# Designing a nanobody against a Parvarchaeum response regulator receiver protein

Our target is a response regulator receiver protein from Parvarchaeum: MRNTDITAEPGKEFVFRLKDGKEVGRAGTLNGFESLIRTLPSDSLEFHNNGKHFSAWLRYLKQDKIANAFDRIDSKGELLRKDLLNAIKLNKL

Our starting nanobody, numbered sequentially along the chain, is: QVQLQESGGGLVQAGGSLRLSCAASRSISEFMWLNWYRQPPGMQRELVATISNDGSTTYADSVKGRFTISRDRARNTVYLQMNSLKPEDTGVYYCNAIDMDFPWLAEGRYWGQGTQVTVSS

The predicted pose of the binder on its target:
């Protein structure tokens, strides 16, 4: 039976951080990842988006359509949060 | 594989100072962040100080102005200078390093075994 939520292997969870390295959230699944993008500080989202960390992890999960959409997003603040969430919603497998 | 070894803990009276060291088995230039955490008795581990690869530092509010994180790249060592120690600073202090290549992954995080700091009144 297949798991309907895309799940990372142990040790491959996404760790959301501020630019000083402080962990502010951790996701082991695509649904958990989306939930954290909805609630975490926009500074963490900007840090990870600027480094292309989200798209790298999404490609590890075989979510290339979402990853490609993320690569085109360069917005900031709450607009960034909105753009990332919309990209997930529109490109989920 | 990375090994981290803390030293310099001990018993000290309130108002005193200690300097903690954390020796790394590889070049500390390979890490995006080097951190000191502490675990007070009966409490969860908490972040105390961070030095980023570029040398910038951050501190928990409870230790600002009293603690200084620093590093020596030549010796692959990170330090925590702790001044004006208070009983609430008592706990096990841990060195932690986050890999530069994949800072968003859970793996590539390395911990030392810790060093006890006890501050008596």
């Amino acid at each position: 039976m297949r798991n309907t939520d895309i799940t990372a292997e142990p040790g491959k969870e996404f760790v959301f951080r501020l630019k000083d390295g402080k962990e502010v959230g951790r996701a082991g699944t695509l649904n958990g990842f989306e939930s954290l993008i909805r609630t975490l500080p926009s500074d963490s989202l900007e840090f990870h988006n600027n480094g292309k960390h989200f798209s790298a992890w999404l490609r590890y999960l075989k979510q290339d359509k979402i990853a490609n959409a993320f690569d085109r997003i360069d917005s900031k603040g709450e607009l960034l949060r909105k753009d990332l969430l919309n990209a997930i919603k529109l490109n989920k497998l | 594989q990375v090994q981290l070894q803390e030293s310099g803990g001990g018993l000290v009276q309130a108002g005193g100072s200690l300097r903690l060291s954390c020796a790394a088995s590889r070049s500390i230039s390979e890490f995006m962040w080097l951190n000191w955490y502490r675990q007070p008795p009966g409490m969860q581990r908490e972040l105390v100080a961070t030095i980023s690869n570029d040398g910038s530092t951050t501190y928990a509010d409870s230790v600002k102005g009293r603690f200084t994180i620093s590093r020596d790249r030549a010796r692959n060592t990170v330090y925590l200078q702790m001044n004006s120690l208070k009983p609430e600073d008592t706990g096990v202090y841990y060195c932690n390093a986050i890999d530069m290549d994949f800072p968003w992954l859970a793996e590539g995080r390395y911990w030392g075994q810790g060093t006890q700091v006890t501050v008596s009144s």

Every structure and binding outcome here is a computer prediction, and none is measured.

## CDR3 and its partners on the target

We begin with R109T in the binder's CDR3, and this variant is predicted to bind the target better. R109 forms a salt bridge with the target's E23, but also brings its positive charge close to the target's R17 and R26. Threonine gives up the bridge and hydrogen-bonds to R17, so relief from repulsion plausibly outweighs the loss. This becomes our template, the best design so far, on which we make the next mutations.

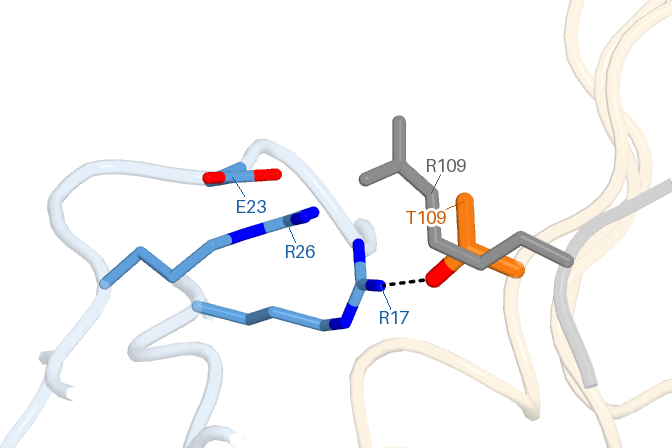
R109T is shown with target R17, E23 and R26, with the old side chain gray, the new one orange and the target's residues blue. Each close-up shows one of several predicted models, with close polar atoms joined by dashes; the description keeps to bonds found in a majority of the models.

Round two pairs P103Y with W104Y in CDR3, and together they are predicted to weaken binding. Y103 keeps the backbone hydrogen bond to target R17, adds packing against target F47 and H53, and hydrogen-bonds to H53. Y104 retains target F14, H53 and V15 as partners but loses tryptophan's contact with A56 and W57. That loss may matter, though we cannot separate the two mutations. We keep neither.

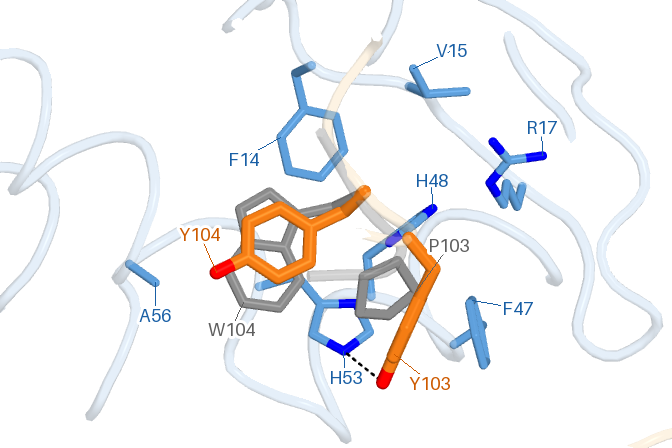
P103Y and W104Y appear among target F14, V15, R17, F47, H48, H53 and A56.

Further along CDR3 we try E107Y, which is expected to perform far worse than the template. E107 rests against target G11 and K12, pairing backbones with G11 and forming a salt bridge with K12. Tyrosine preserves the G11 contacts but loses K12, which suggests that the charge pair is valuable. E107 stays.

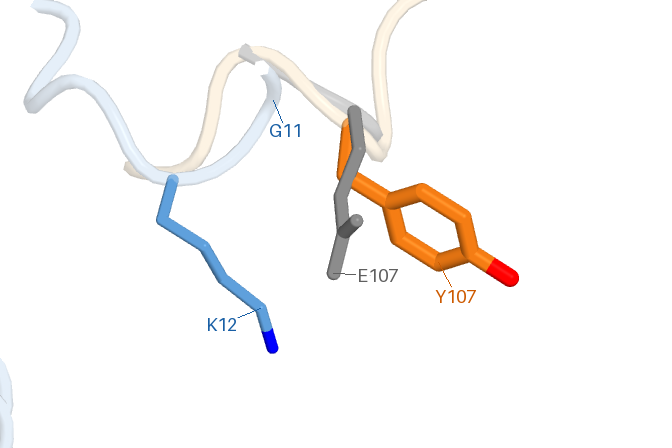
Here is E107Y beside target G11 and K12.

## The loops around target R17

Round four combines W33T in CDR1, T50K in CDR2, and I98W and A106F in CDR3. After these mutations, the nanobody is predicted to bind far more weakly. In the template, W33 lies against target R17, K19, D20, G21 and F47, while T50 grazes D20, I98 meets R17, and A106 sits on G11 and E13. The variant cannot be placed reliably on the target, so we have no new contacts to read and no single mutation to blame. All four are dropped.

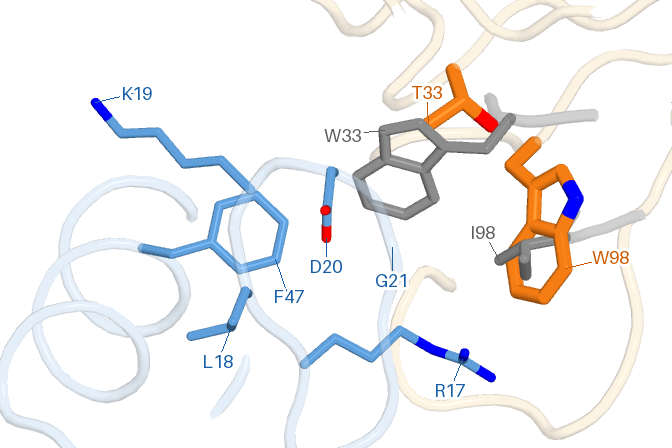
W33T and I98W are drawn with target R17, L18, K19, D20, G21 and F47.

Next comes T109Y, and this variant is computed to bind far worse. Threonine's hydrogen bond to target R17 disappears, and tyrosine finds no lasting partner. Elsewhere, binder I98 loses R17 and W33 loosens its hold on target K19 and D20, although binder P103 and L105 gain contacts. The bulky ring may be shifting the whole interface, and we stay with threonine.

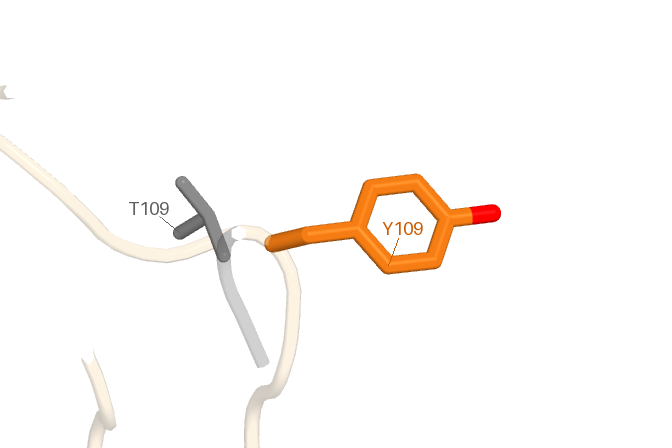
T109Y is shown with the old binder laid onto the new pose, and no target residue is near enough to draw.

## CDR3 along target G11, K12 and E13

In round six, our calculations predict that E107F weakens binding. Like tyrosine, phenylalanine maintains the backbone hydrogen bond and packing with target G11, but gives up both packing and the salt bridge with K12. Again the missing charge is a likely cause, though these contacts do not explain why tyrosine costs more. The template stands.

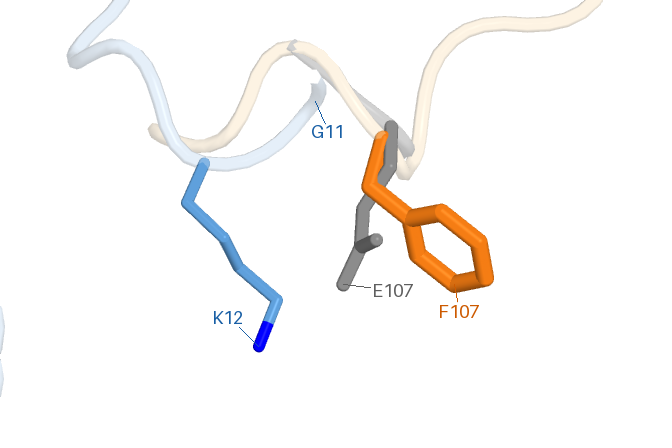
E107F sits next to target G11 and K12.

Now take P103W with E107L, a variant computed to perform far worse than the template. Before the change, P103 makes a backbone hydrogen bond to target R17 and E107 pairs with target K12. Afterwards, there is no trustworthy bound arrangement to inspect. Leucine cannot form a salt bridge, and replacing proline could alter the loop's shape, so either might contribute. Neither goes forward.

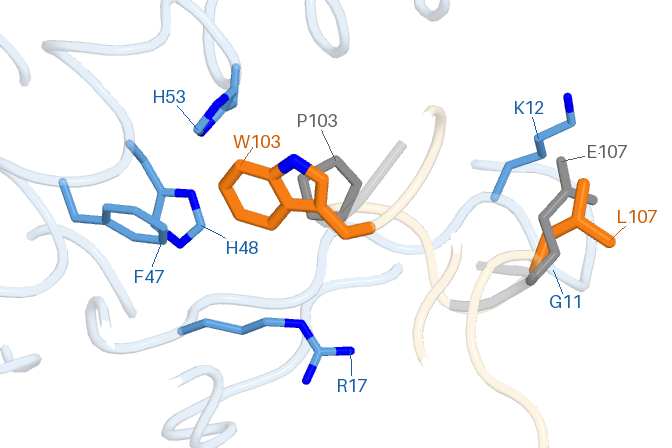
P103W and E107L appear with target G11, K12, R17, F47, H48 and H53.

Following A106H, in round eight, the binder is expected to hold the target more weakly. Alanine lies against target G11 and E13 and pairs its backbone with E13. Histidine does all of that, and also reaches target R26 with packing and a hydrogen bond. The contacts do not explain the decline, a reminder that an extra interaction need not be a net gain. We retain alanine.

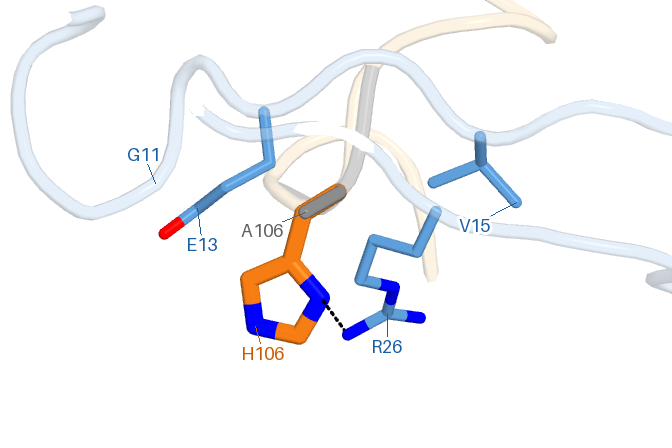
A106H is drawn with target G11, E13, V15 and R26.

## CDR1 and the target loop at K19 to G21

We turn to W33Y in CDR1, and this variant is expected to bind about as well as the template. Tyrosine still covers target K19, D20 and G21 and still hydrogen-bonds to the K19 backbone, but it lacks tryptophan's reach to target R17 and F47. Apparently the full double ring is dispensable here. With no clear gain, the template keeps W33.

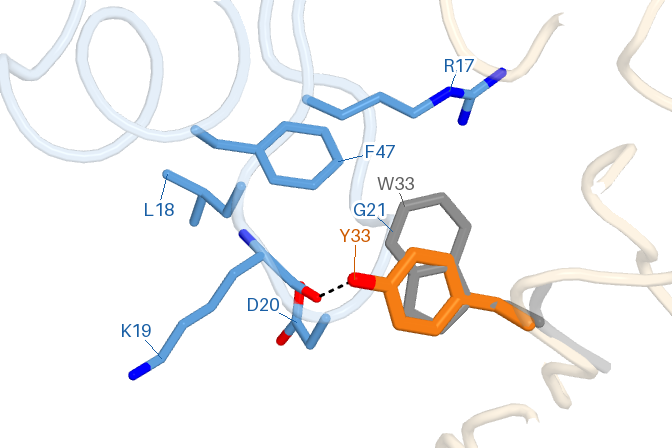
W33Y faces target R17, L18, K19, D20, G21 and F47.

Round ten combines W33Y with A106T, and the pair is predicted to leave binding essentially unchanged. Y33 behaves as it does alone. T106 keeps alanine's contacts, touches target V15 and R26, and adds hydrogen bonds to target G11 and E13. Those bonds may only repay the cost of taking polar groups out of water. The template is unchanged.

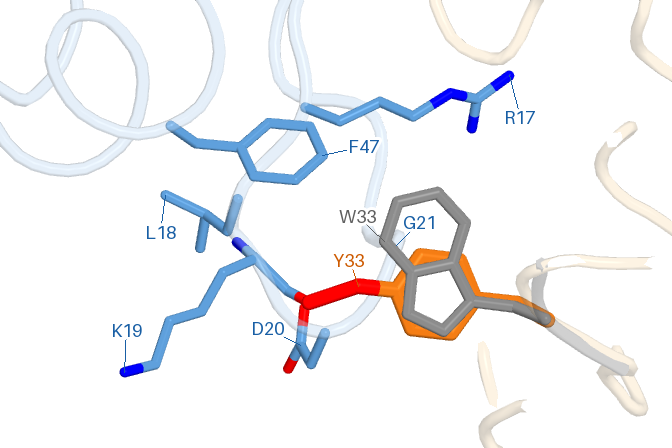
The W33Y mutation of this pair is shown with target R17 through G21 and F47.

Then we try W33F, which is modelled to perform better than the template. Phenylalanine loses tryptophan's contact with target R17 and its hydrogen bond to the K19 backbone. It still covers target K19, D20 and G21 and, unlike tyrosine, keeps F47. Comparing the three rings suggests that a compact, nonpolar fit that includes F47 counts for more than the hydrogen bond. W33F joins R109T in the template.

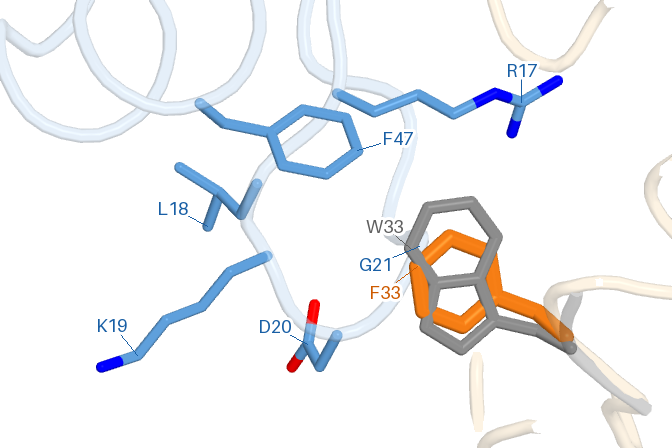
W33F is seen against target R17, L18, K19, D20, G21 and F47.

Following F33Y and E107N, in round twelve, predicted binding is weaker. Y33 regains the hydrogen bond to the target's K19 backbone and lets go of F47. N107 adds a hydrogen bond to the backbone of target G11 but loses K12. Earlier rounds suggest that both trades are unfavorable, though we cannot apportion the cost, and we adopt neither.

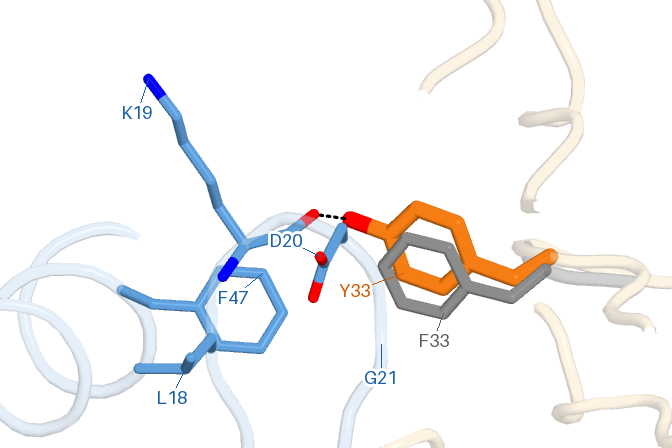
F33Y appears beside target L18, K19, D20, G21 and F47.

## Charged and aromatic contacts of CDR3

Round thirteen reverses a charge with E107K, and this variant is predicted to bind worse. Lysine still lies against target G11 and K12 and keeps the backbone bond to G11, but the salt bridge becomes an encounter between positive charges. Because the packing survives, this is our clearest sign that the negative charge itself matters. We keep E107.

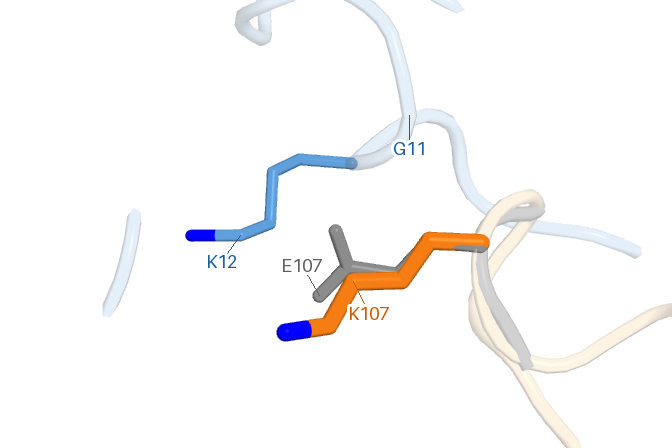
E107K is drawn alongside target G11 and K12.

Next, I98V and W104Y together are predicted to strengthen binding. Valine touches target R17 as isoleucine does. Y104 matches tryptophan's packing on target F14, H53, A56 and W57, along with its backbone bond to V15. The partners are unchanged, so they do not explain the gain, and neither mutation can claim it alone. Notice, though, that Y104 now reaches A56 and W57, which it misses in round two, so its fit seems to depend on the surrounding binder residues. Both mutations enter the template.

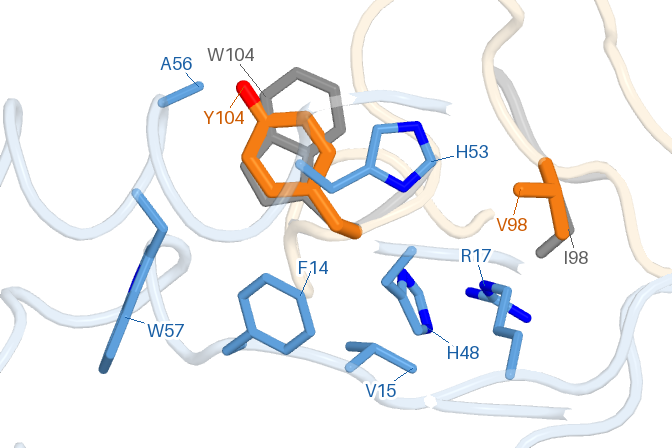
I98V and W104Y are shown with target F14, V15, R17, H48, H53, A56 and W57.

Round fifteen brings E30D in CDR1, S52M in CDR2, and G108L and T109E in CDR3, and this variant is expected to outperform the template. Binder positions 30 and 108 have no stable target contact before or after, while M52 newly brushes target K19 and D20. E109 replaces threonine's hydrogen bond with salt bridges to target R17 and R26, at the price of lying near the target's acidic E23.

Meanwhile, binder P103 gains target H53, Y104 loses A56, and A106 loses G11. Matching the two arginines is an attractive explanation that agrees with round one, but T109E is not tested alone. We carry all four forward.

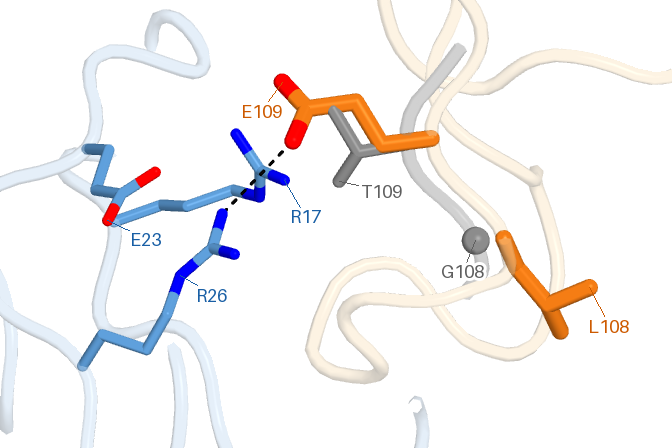
T109E and G108L appear with target R17, E23 and R26.

## CDR2 and target D20

Following T50E in CDR2, the nanobody is predicted to bind more weakly. In the current template, T50 hydrogen-bonds to the backbone of target D20. Glutamate merely rests against D20, and the binder's framework residue L47 loses its contact with target K22. Giving up a hydrogen bond while bringing two acids together plausibly accounts for the decline. T50 stays.

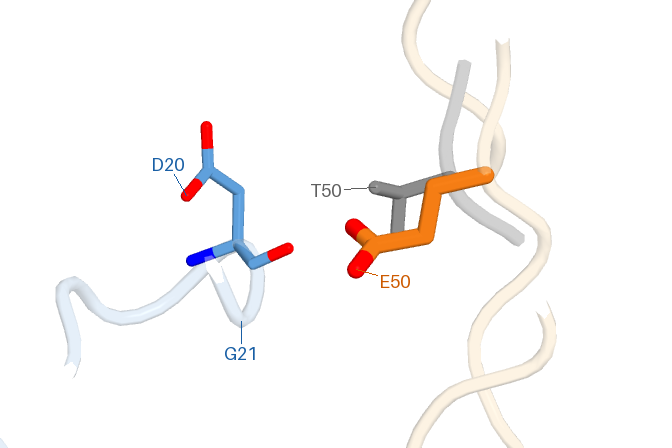
T50E is shown next to target D20 and G21.

## The whole interface

The best design overall comes from round fifteen and is predicted to bind far better than the start, with a confidently modelled interface. Relative to the start, it carries E30D, W33F, S52M, I98V, W104Y, G108L and R109E.

Its sequence is: QVQLQESGGGLVQAGGSLRLSCAASRSISDFMFLNWYRQPPGMQRELVATIMNDGSTTYADSVKGRFTISRDRARNTVYLQMNSLKPEDTGVYYCNAVDMDFPYLAELEYWGQGTQVTVSS

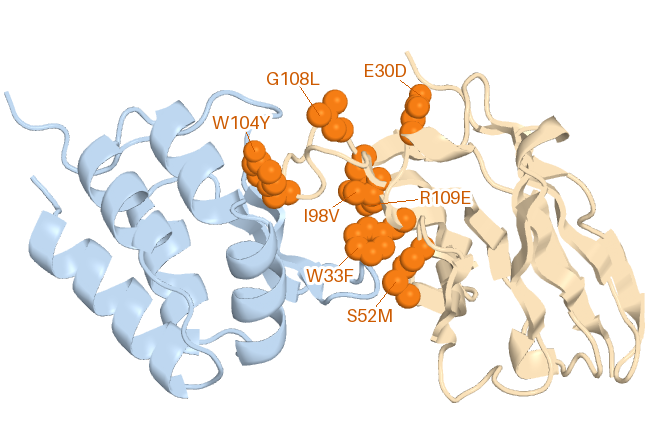
The final complex has the target in pale blue and the binder in pale orange, with side chains that differ from the start as orange spheres.

So what does this target want from a binder? The predictions favor a CDR3 whose backbone hydrogen-bonds along target G11, E13, V15 and R17, with glutamate at binder position 107 to meet target K12. At 109, facing target R17 and R26, they prefer threonine to arginine, and the best design has glutamate. They also favor keeping proline at 103, a small residue at 106, an aliphatic residue at 98 against target R17, and an aromatic ring at 104 against target F14, H53 and W57.

Outside CDR3, they favor phenylalanine at 33, spanning target K19 to G21 and F47, and threonine at 50 for the target's D20 backbone. They argue against removing the acid at 107, placing tyrosine at 109, histidine at 106 or glutamate at 50, and trading a salt bridge or a well-fitting ring for an extra hydrogen bond.